Designing a nanobody against a bacterial NAD kinase

A protein surface that mixes charged, polar and oily groups sets a binder a chemical problem: how to cover the oily parts without stripping water from polar groups and leaving them unpartnered. Here that surface belongs to inorganic polyphosphate/ATP-NAD kinase from Enterobacteriaceae, and the binder is a 121-residue nanobody. All the structures and binding effects below are computed, and none is measured.

Target sequence: MNNHFKCIGIVGHPRHPTALTTHEMLYRWLCTKGYEVIVEQQIAHELQLKNVKTGTLAEIGQLADLAVVVGGDGNMLGAARTLARYDIKVIGINRGNLGFPD

Starting nanobody: QVQLVESGGGSVQAGGSLRLSCAASGYTLINSVVAWFRQAPGKGDERVAVISMRGGLSNYADSVKGRFTISQDNAKNTVYLQMNSLKPEDTALYYCASLVRRGGYPTPDNWGQGTQVTVSS

A model of the two together, with the target as the first chain:
Amino acid sequence: MNNHFKCIGIVGHPRHPTALTTHEMLYRWLCTKGYEVIVEQQIAHELQLKNVKTGTLAEIGQLADLAVVVGGDGNMLGAARTLARYDIKVIGINRGNLGFPD
Amino acid sequence: QVQLVESGGGSVQAGGSLRLSCAASGYTLINSVVAWFRQAPGKGDERVAVISMRGGLSNYADSVKGRFTISQDNAKNTVYLQMNSLKPEDTALYYCASLVRRGGYPTPDNWGQGTQVTVSS
Repeated sequence: MNNHFKCIGIVGHPRHPTALTTHEMLYRWLCTKGYEVIVEQQIAHELQLKNVKTGTLAEIGQLADLAVVVGGDGNMLGAARTLARYDIKVIGINRGNLGFPD
Repeated sequence: QVQLVESGGGSVQAGGSLRLSCAASGYTLINSVVAWFRQAPGKGDERVAVISMRGGLSNYADSVKGRFTISQDNAKNTVYLQMNSLKPEDTALYYCASLVRRGGYPTPDNWGQGTQVTVSS
């Protein structure tokens, strides 16, 4: 595991909750790749995600090496504004783009 | 003025435990991210654990997961590293550092002189 992307934060609300959301799929995938993964706690609560590591946006901004924003443009702008003060790298994904970094 | 001081290092046999402390003076850690690093002979620095002081969210290197626990006591302005099930490969100089982001990455900003941990087989 290289030093650039050891810890990844997942943020952004889905448009519709499902039994297996993009957030959970991304979480599990990144964990199998050896990353430490943190889901924003409000999102994890709203989606009722089980057995995931959670944190606030502030904690993600402090600890993560990269934040992945899942969702539409509104989620991207809101999360980016909050995270900007932490000088953290941010990328966005949507349902049609499932290319993961790495 | 700003100072981090580690303590609690020493020699222990494999399988043993040690608890390291990192006390800050000259500023309060409550809004900081603090990490423990170690430097083993002939190797570069390894970040073994990191904590967000306010909420206590923490992460660990794979090499220490399940054996080491980082924690904070904000009233004492102190961070701890509980090290259990120690192995000879855990032998290193352990130091704590507060982190700031530089170029998008958490980077040491202030650090202590460290405390030596030696684990014999």

Numbering runs sequentially along each chain, with no antibody scheme. Target residues are always identified as such, and all others belong to the nanobody, whose binding loops are CDR1, CDR2 and CDR3. Each variant is compared with the parent sequence, meaning the best design up to that point.

1. Would ordering N59T be expected to give a better binder than the starting sequence? Yes, the prediction is a better binder. With Asn59 in CDR2, the nanobody cannot be placed reliably on the target. With Thr59 it can, and the new side chain rests against target Glu36, in a strand. Threonine stays polar but adds a methyl group and branches close to the backbone, which plausibly suits a snug fit against a strand. N59T enters the parent sequence.

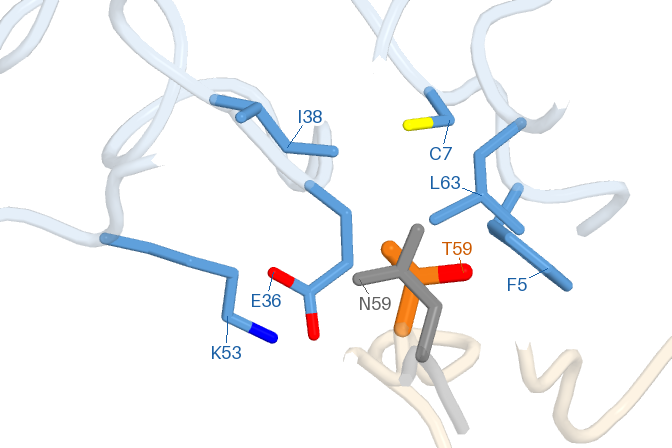
N59T is shown near target Phe5, Cys7 and Glu36, with the old side chain gray, the new one orange and the target's residues blue. In every panel, a dashed line is a polar contact in that particular model; the text follows the consensus of the predictions, so the two can differ.

2. Is S58A+Y105Q predicted to enhance affinity, reduce it or leave it alone? It is predicted to enhance it. Ala58 in CDR2 keeps the backbone hydrogen bond that serine makes to target Lys53. In CDR3, Tyr105 skims target Asp65, Asp87 and Lys89, while Gln105 skims only the lysine. Elsewhere, Asn31 gains a backbone hydrogen bond to target Gln62, and Val33 loses contact with target Leu63. Removing a poorly engaged ring from charged surroundings may help, but the two changes cannot be separated. Both are carried forward.

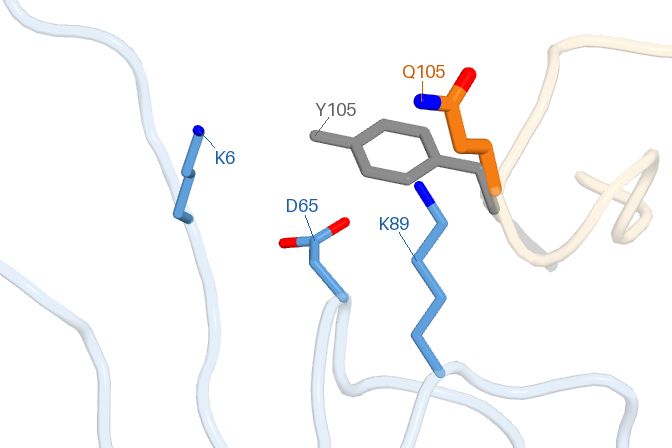
Y105Q is shown with target Lys6, Asp65 and Lys89.

3. Does S52I+T59N bind more tightly than the parent sequence in the model? No, predicted binding is far weaker, and no dependable complex forms. In the parent, Ser52 of CDR2 hydrogen-bonds to target Gln62 and lies against target Leu63. Isoleucine is bulkier and has no hydroxyl. The variant also undoes the helpful Thr59, so either change could be responsible.

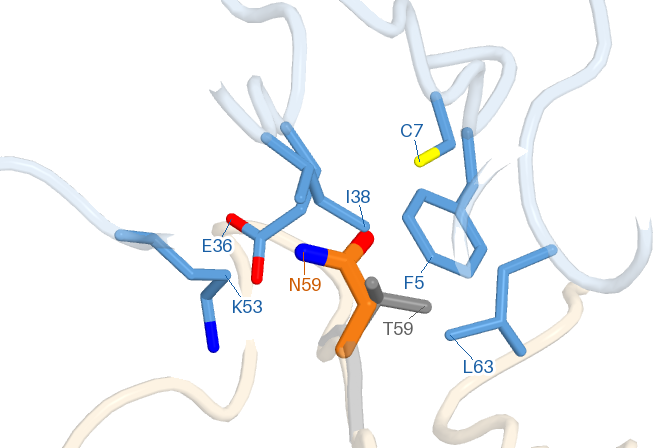
T59N is overlaid on the parent's pose, near target Phe5, Cys7 and Glu36.

4. Good or bad for predicted binding: V33T+A58Y? Very bad, with the nanobody's placement becoming uncertain. Val33 in CDR1 leans on target Gln62, and threonine swaps one of its methyls for a hydroxyl that may be costly to bury. Tyr58 brings a large ring to a position that meets target Lys53 through its backbone. Neither effect is isolated.

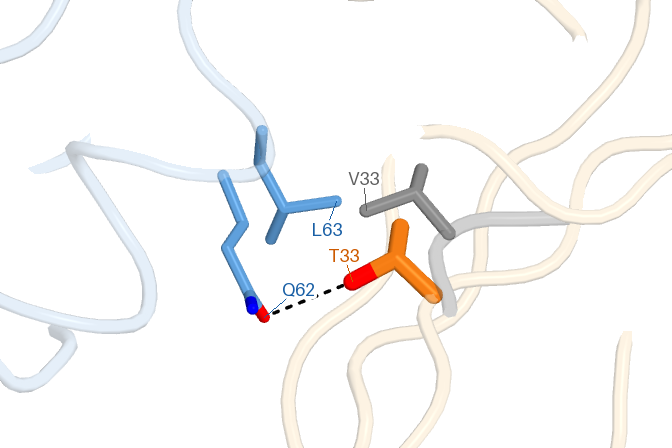
V33T is shown with target Gln62 and Leu63.

5. If G103H+G104Q were made, would predicted binding suffer? Yes, severely, and the binding geometry is no longer well defined. In the parent's CDR3, Gly103 brushes target Asp87 and Lys89, while Gly104 makes a backbone hydrogen bond to that aspartate. Glycine permits turns and close approaches that other residues resist, so side chains here may disturb the loop.

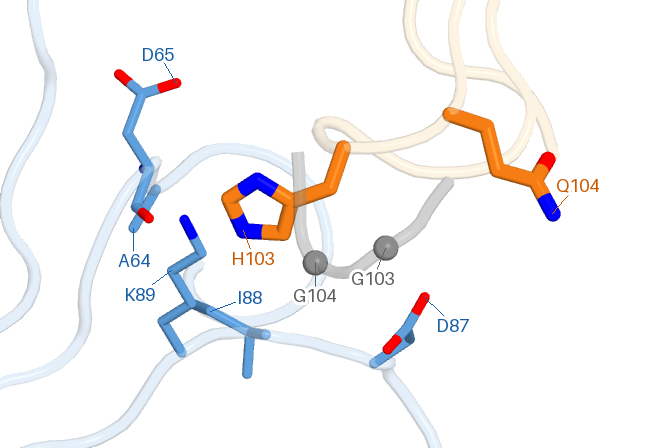
G103H+G104Q is overlaid on the parent's pose, near target Asp65, Asp87 and Lys89.

6. Would ordering S52G+P106M be expected to give a better binder? No, the prediction is a roughly equivalent one. Gly52 gives up serine's hydrogen bond and only grazes target Gln62 and Leu63. In CDR3, Met106 is as loosely engaged as proline. Met53 now touches target Gln62 and makes a backbone hydrogen bond to it, as Asn31 loses its own, and Gly103 gains one to target Asp87. Gains and losses may simply cancel. The parent sequence stands.

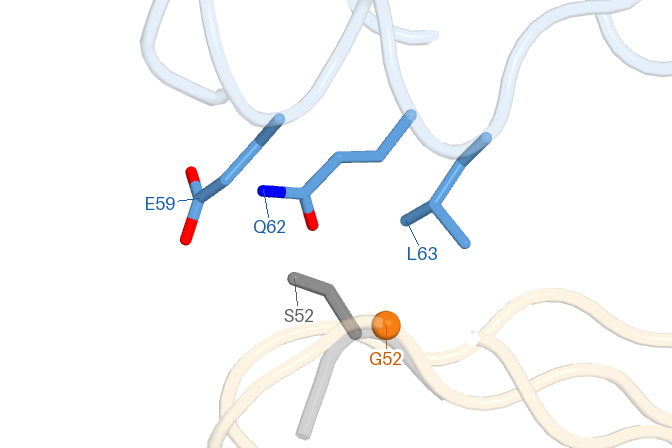
S52G is shown with target Glu59, Gln62 and Leu63.

7. Does G55T+P106L count as affinity-enhancing, affinity-reducing or affinity-neutral in the predictions? Affinity-enhancing. Gly55 in CDR2 hardly reaches target Glu59, whereas Thr55 sits against it and forms a hydrogen bond. Pro106 only skirts target Ala64 and Asp65, whereas Leu106 settles on target Leu63. Val33 regains that leucine, although Val50 loses it and Asn31 loses its bond to target Gln62. A hydroxyl for a carboxylate and a leucine for a leucine both make chemical sense, but their shares of the gain are unknown. Both join the parent sequence.

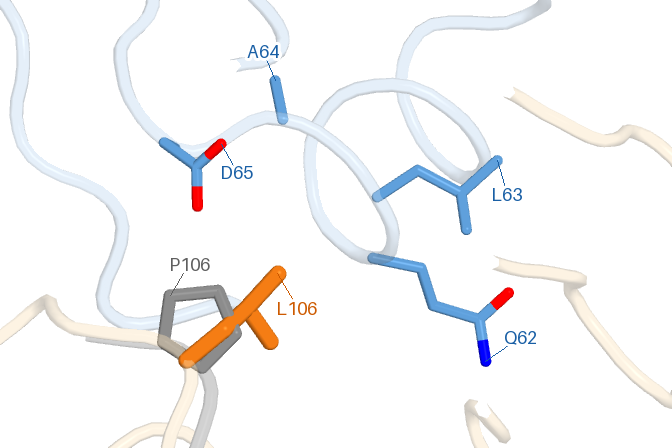
P106L is shown with target Gln62, Leu63, Ala64 and Asp65.

8. Is T55K modelled to hold the target more tightly than the parent sequence does? No, predicted binding is much weaker, and the nanobody has no trustworthy position. Lysine might look like a natural partner for target Glu59, but it removes threonine's hydrogen bond and close fit. A long, flexible chain probably cannot place its charge usefully at such short range.

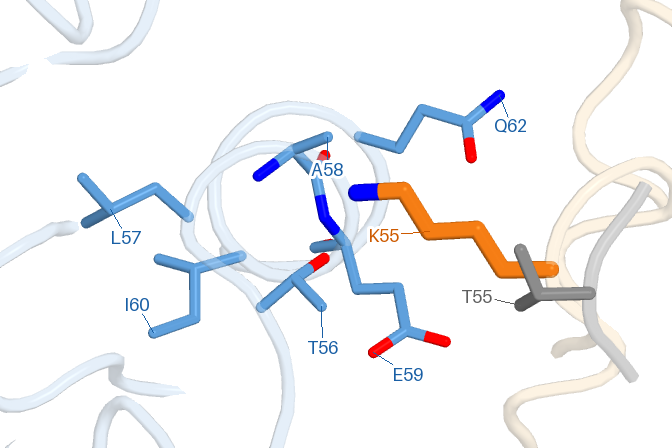
T55K is overlaid on the parent's pose, near target Glu59 and Gln62.

9. Is S32T+I51F good or bad for binding in the model? Very bad. Ser32 in CDR1 grazes target Gln62, and Thr32 has no consistent partner. Position 51 in CDR2 remains at the fringe of target Leu63 with either side chain. Framework Arg47 loses its hydrogen bond to the backbone of target Phe5. The added bulk may shift the nanobody, though the contacts hardly explain so large a drop.

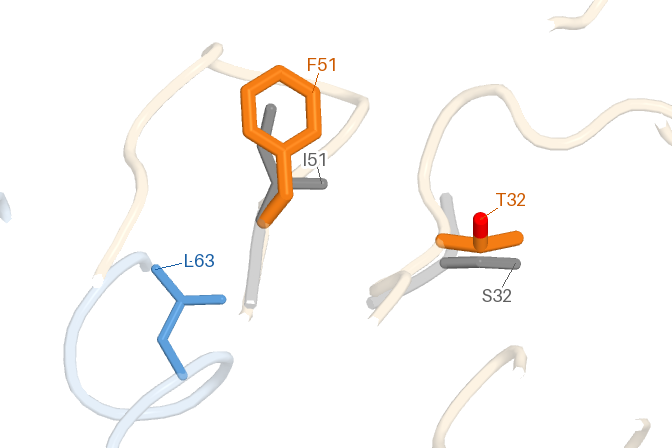
S32T+I51F is shown with target Leu63.

10. Would predicted binding suffer with N31I+L106I? Yes, badly, and no convincing complex emerges. Asn31 in CDR1 has only a glancing contact with target Gln62, so isoleucine may leave an oily group exposed there. Ile106 is as hydrophobic as leucine but branches nearer the backbone, which could spoil the fit against target Leu63. The blame cannot be assigned to one change.

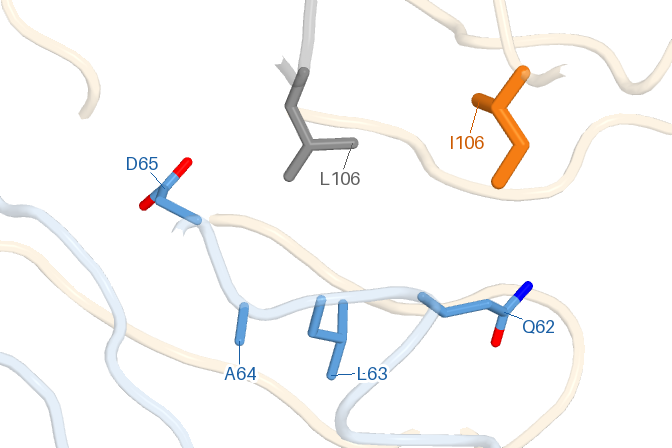
L106I is overlaid on the parent's pose, near target Gln62, Leu63 and Asp65.

11. Should ordering A58W+T59M yield a better binder? No, a far worse one is predicted. Trp58 keeps the backbone hydrogen bond to target Lys53 and also lies against that residue. Thr59 by now touches target Phe5, Cys7 and Glu36, while Met59 leaves the phenylalanine and extends to target Ile38 and Lys53. Losing the Phe5 contact or crowding the strands may matter. Touching more of the target need not mean fitting it better.

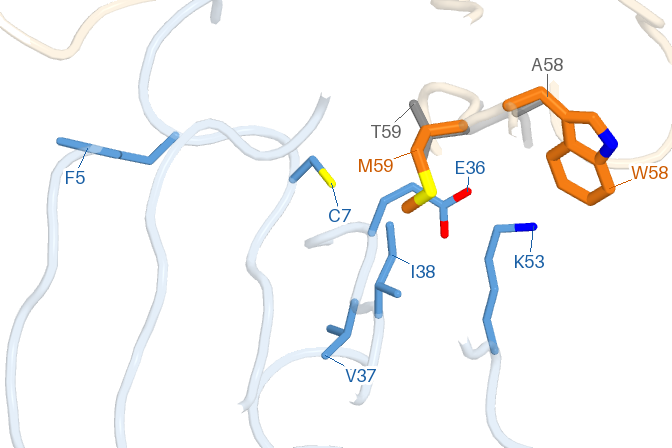
A58W+T59M is shown with target Phe5, Cys7, Glu36, Ile38 and Lys53.

12. How is L106F categorised by its predicted effect on affinity? It is strongly affinity-reducing. Phenylalanine still meets target Leu63, as leucine does, but also presses on target Asp65. A rigid ring may be too large here, or may shield the carboxylate from water without offering a hydrogen bond. Since this is the only change, hydrophobicity alone appears insufficient at position 106.

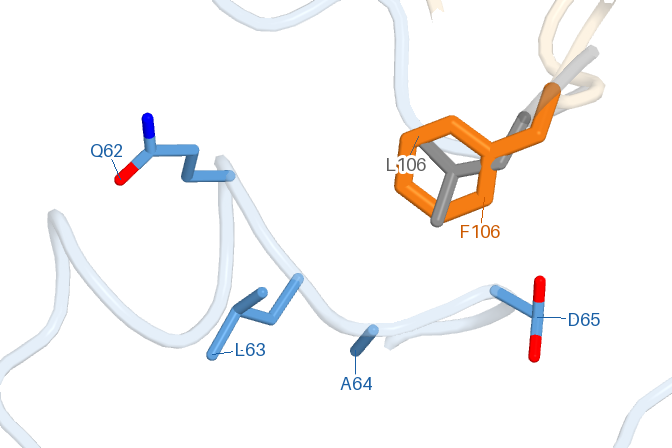
L106F is shown with target Leu63 and Asp65.

13. Is T59M+R101I predicted to bind more tightly than the parent sequence? No, it is expected to bind far more weakly, and its placement is unresolved. Arg101 in CDR3 hydrogen-bonds to the backbone of target Gly61, Gln62, Ala64 and Tyr86, and lies along target Asp87 and Ile88. Isoleucine has neither the reach nor the donors to replace it. That loss is a likely cause, but Met59 also appears in another poor variant and may contribute.

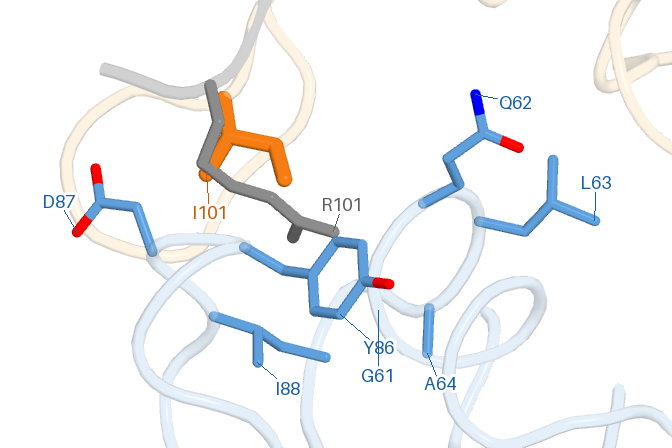
R101I is overlaid on the parent's pose, near target Gly61, Gln62, Ala64 and Tyr86.

14. Good or bad for modelled binding: N31R+A58R? Very bad. Arg31 only brushes target Gln62, as asparagine does, and Arg58 retains the backbone hydrogen bond to target Lys53. The contacts do not explain the decline. Positive charge near that lysine is one possibility, although the neutral Tyr58 and Trp58 also occur in poor variants, always with a second change.

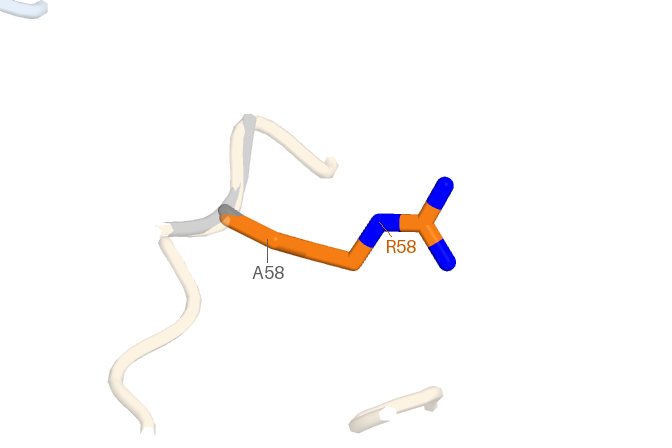
A58R is shown, with no target residue close enough to be drawn.

15. If T59N+Q105Y were made, would binding be expected to suffer? Yes, greatly, and the model finds no reliable arrangement. Both changes restore starting residues. Gln105 has no lasting target contact in the parent, whereas Thr59 nestles against target Phe5, Cys7 and Glu36. Together with variant 1, this points toward the loss of threonine, though the returning tyrosine may also hurt.

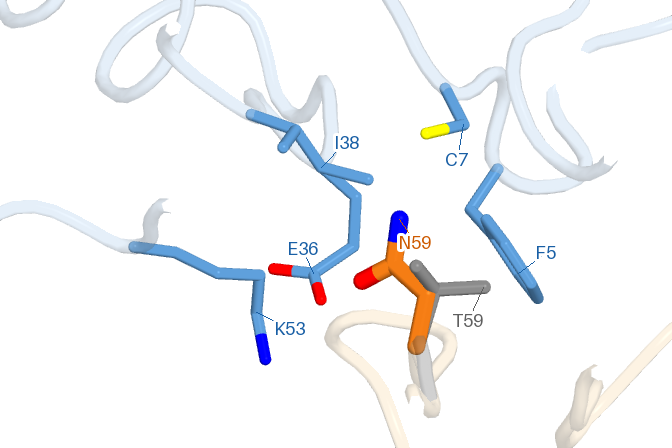
T59N is overlaid on the parent's pose, near target Phe5, Cys7, Glu36 and Ile38.

16. Would ordering S52F give a better binder, according to the prediction? No, a much worse one, with no settled position on the target. Phenylalanine removes the hydrogen bond to target Gln62 and demands far more room beside target Leu63. The Gly52 variant also lacks that bond yet holds level, while the Ile52 variant does not. Although both carry second changes, crowding is the likelier explanation.

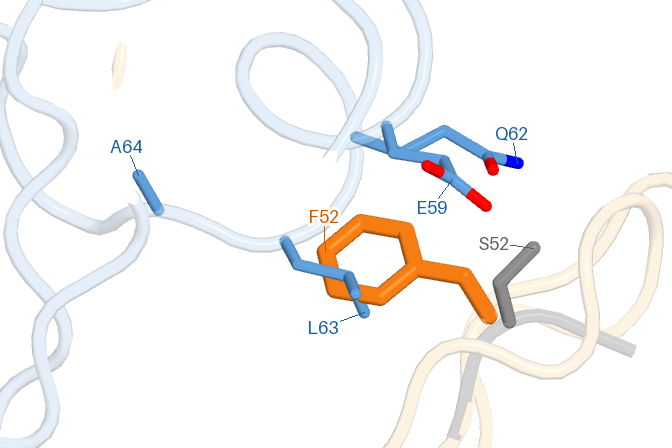
S52F is overlaid on the parent's pose, near target Gln62 and Leu63.

17. Is L57I+G104N predicted to be affinity-enhancing, affinity-reducing or affinity-neutral? Strongly affinity-reducing, with the docking left in doubt. Leu57 in CDR2 fits among target Ile38, Glu59 and Leu63, where isoleucine's different branching may not. Asn104 replaces the glycine whose backbone bonds to target Asp87. Both variants that replace this glycine fare poorly, but neither tests it alone.

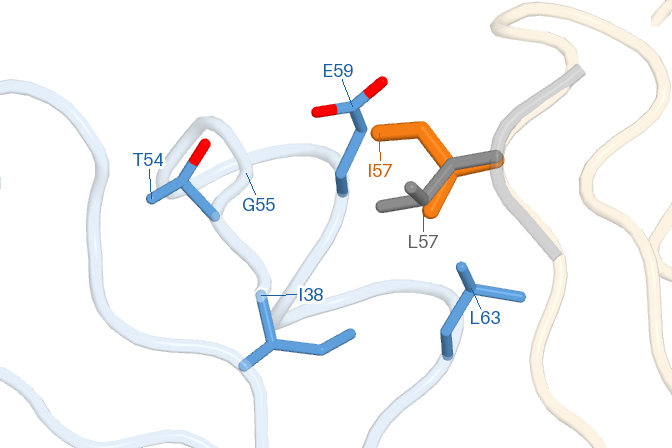
L57I is overlaid on the parent's pose, near target Ile38, Glu59 and Leu63.

The best design overall is variant 7, which carries G55T+S58A+N59T+Y105Q+P106L. It has a confidently modelled interface and is predicted to bind far better than the starting nanobody.

Final sequence: QVQLVESGGGSVQAGGSLRLSCAASGYTLINSVVAWFRQAPGKGDERVAVISMRTGLATYADSVKGRFTISQDNAKNTVYLQMNSLKPEDTALYYCASLVRRGGQLTPDNWGQGTQVTVSS

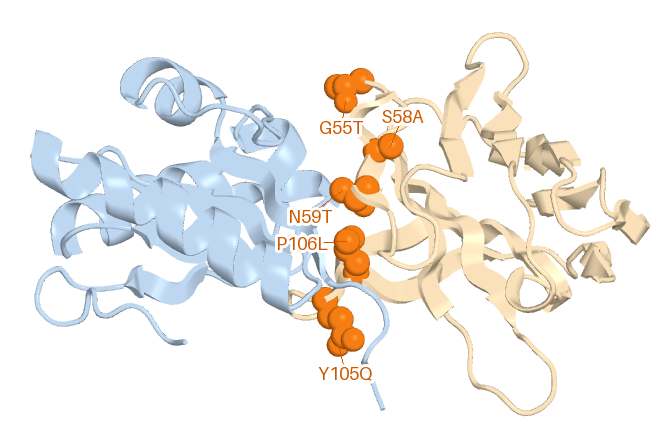
The final complex is shown with the target pale blue, the nanobody pale orange and the side chains that differ from the start as orange spheres.

The predictions favor a binder that surrounds the target's helical Leu63 with modest aliphatic side chains, here Val33, Leu57 and Leu106. Next to them, the favored residues are small and polar: Ser52 for target Gln62 and Thr55 for target Glu59. In CDR3, Arg101 supplies a long hydrogen-bond donor for the target backbone around the end of that helix, and Gly104 lets the loop bond to target Asp87.

On the neighbouring strands and loops, the predictions favor compact Thr59 against target Phe5, Cys7 and Glu36, with a small residue at 58 whose backbone meets target Lys53. Val50 and framework Ala61 also cover target Phe5. Framework Arg47 and Lys65 form salt bridges with target Asp65 and Glu36 respectively, and the backbone of Tyr60 bonds to that glutamate, though no variant tests these residues.

The clearest things to avoid, from single changes, are phenylalanine at 52 or 106, lysine at 55 and asparagine at 59. Paired changes argue more tentatively against bulk at 58, methionine at 59, and replacing Arg101 or the glycines at 103 and 104. Throughout, the predictions favor side chains that fit the available space over larger ones that merely reach more of the target.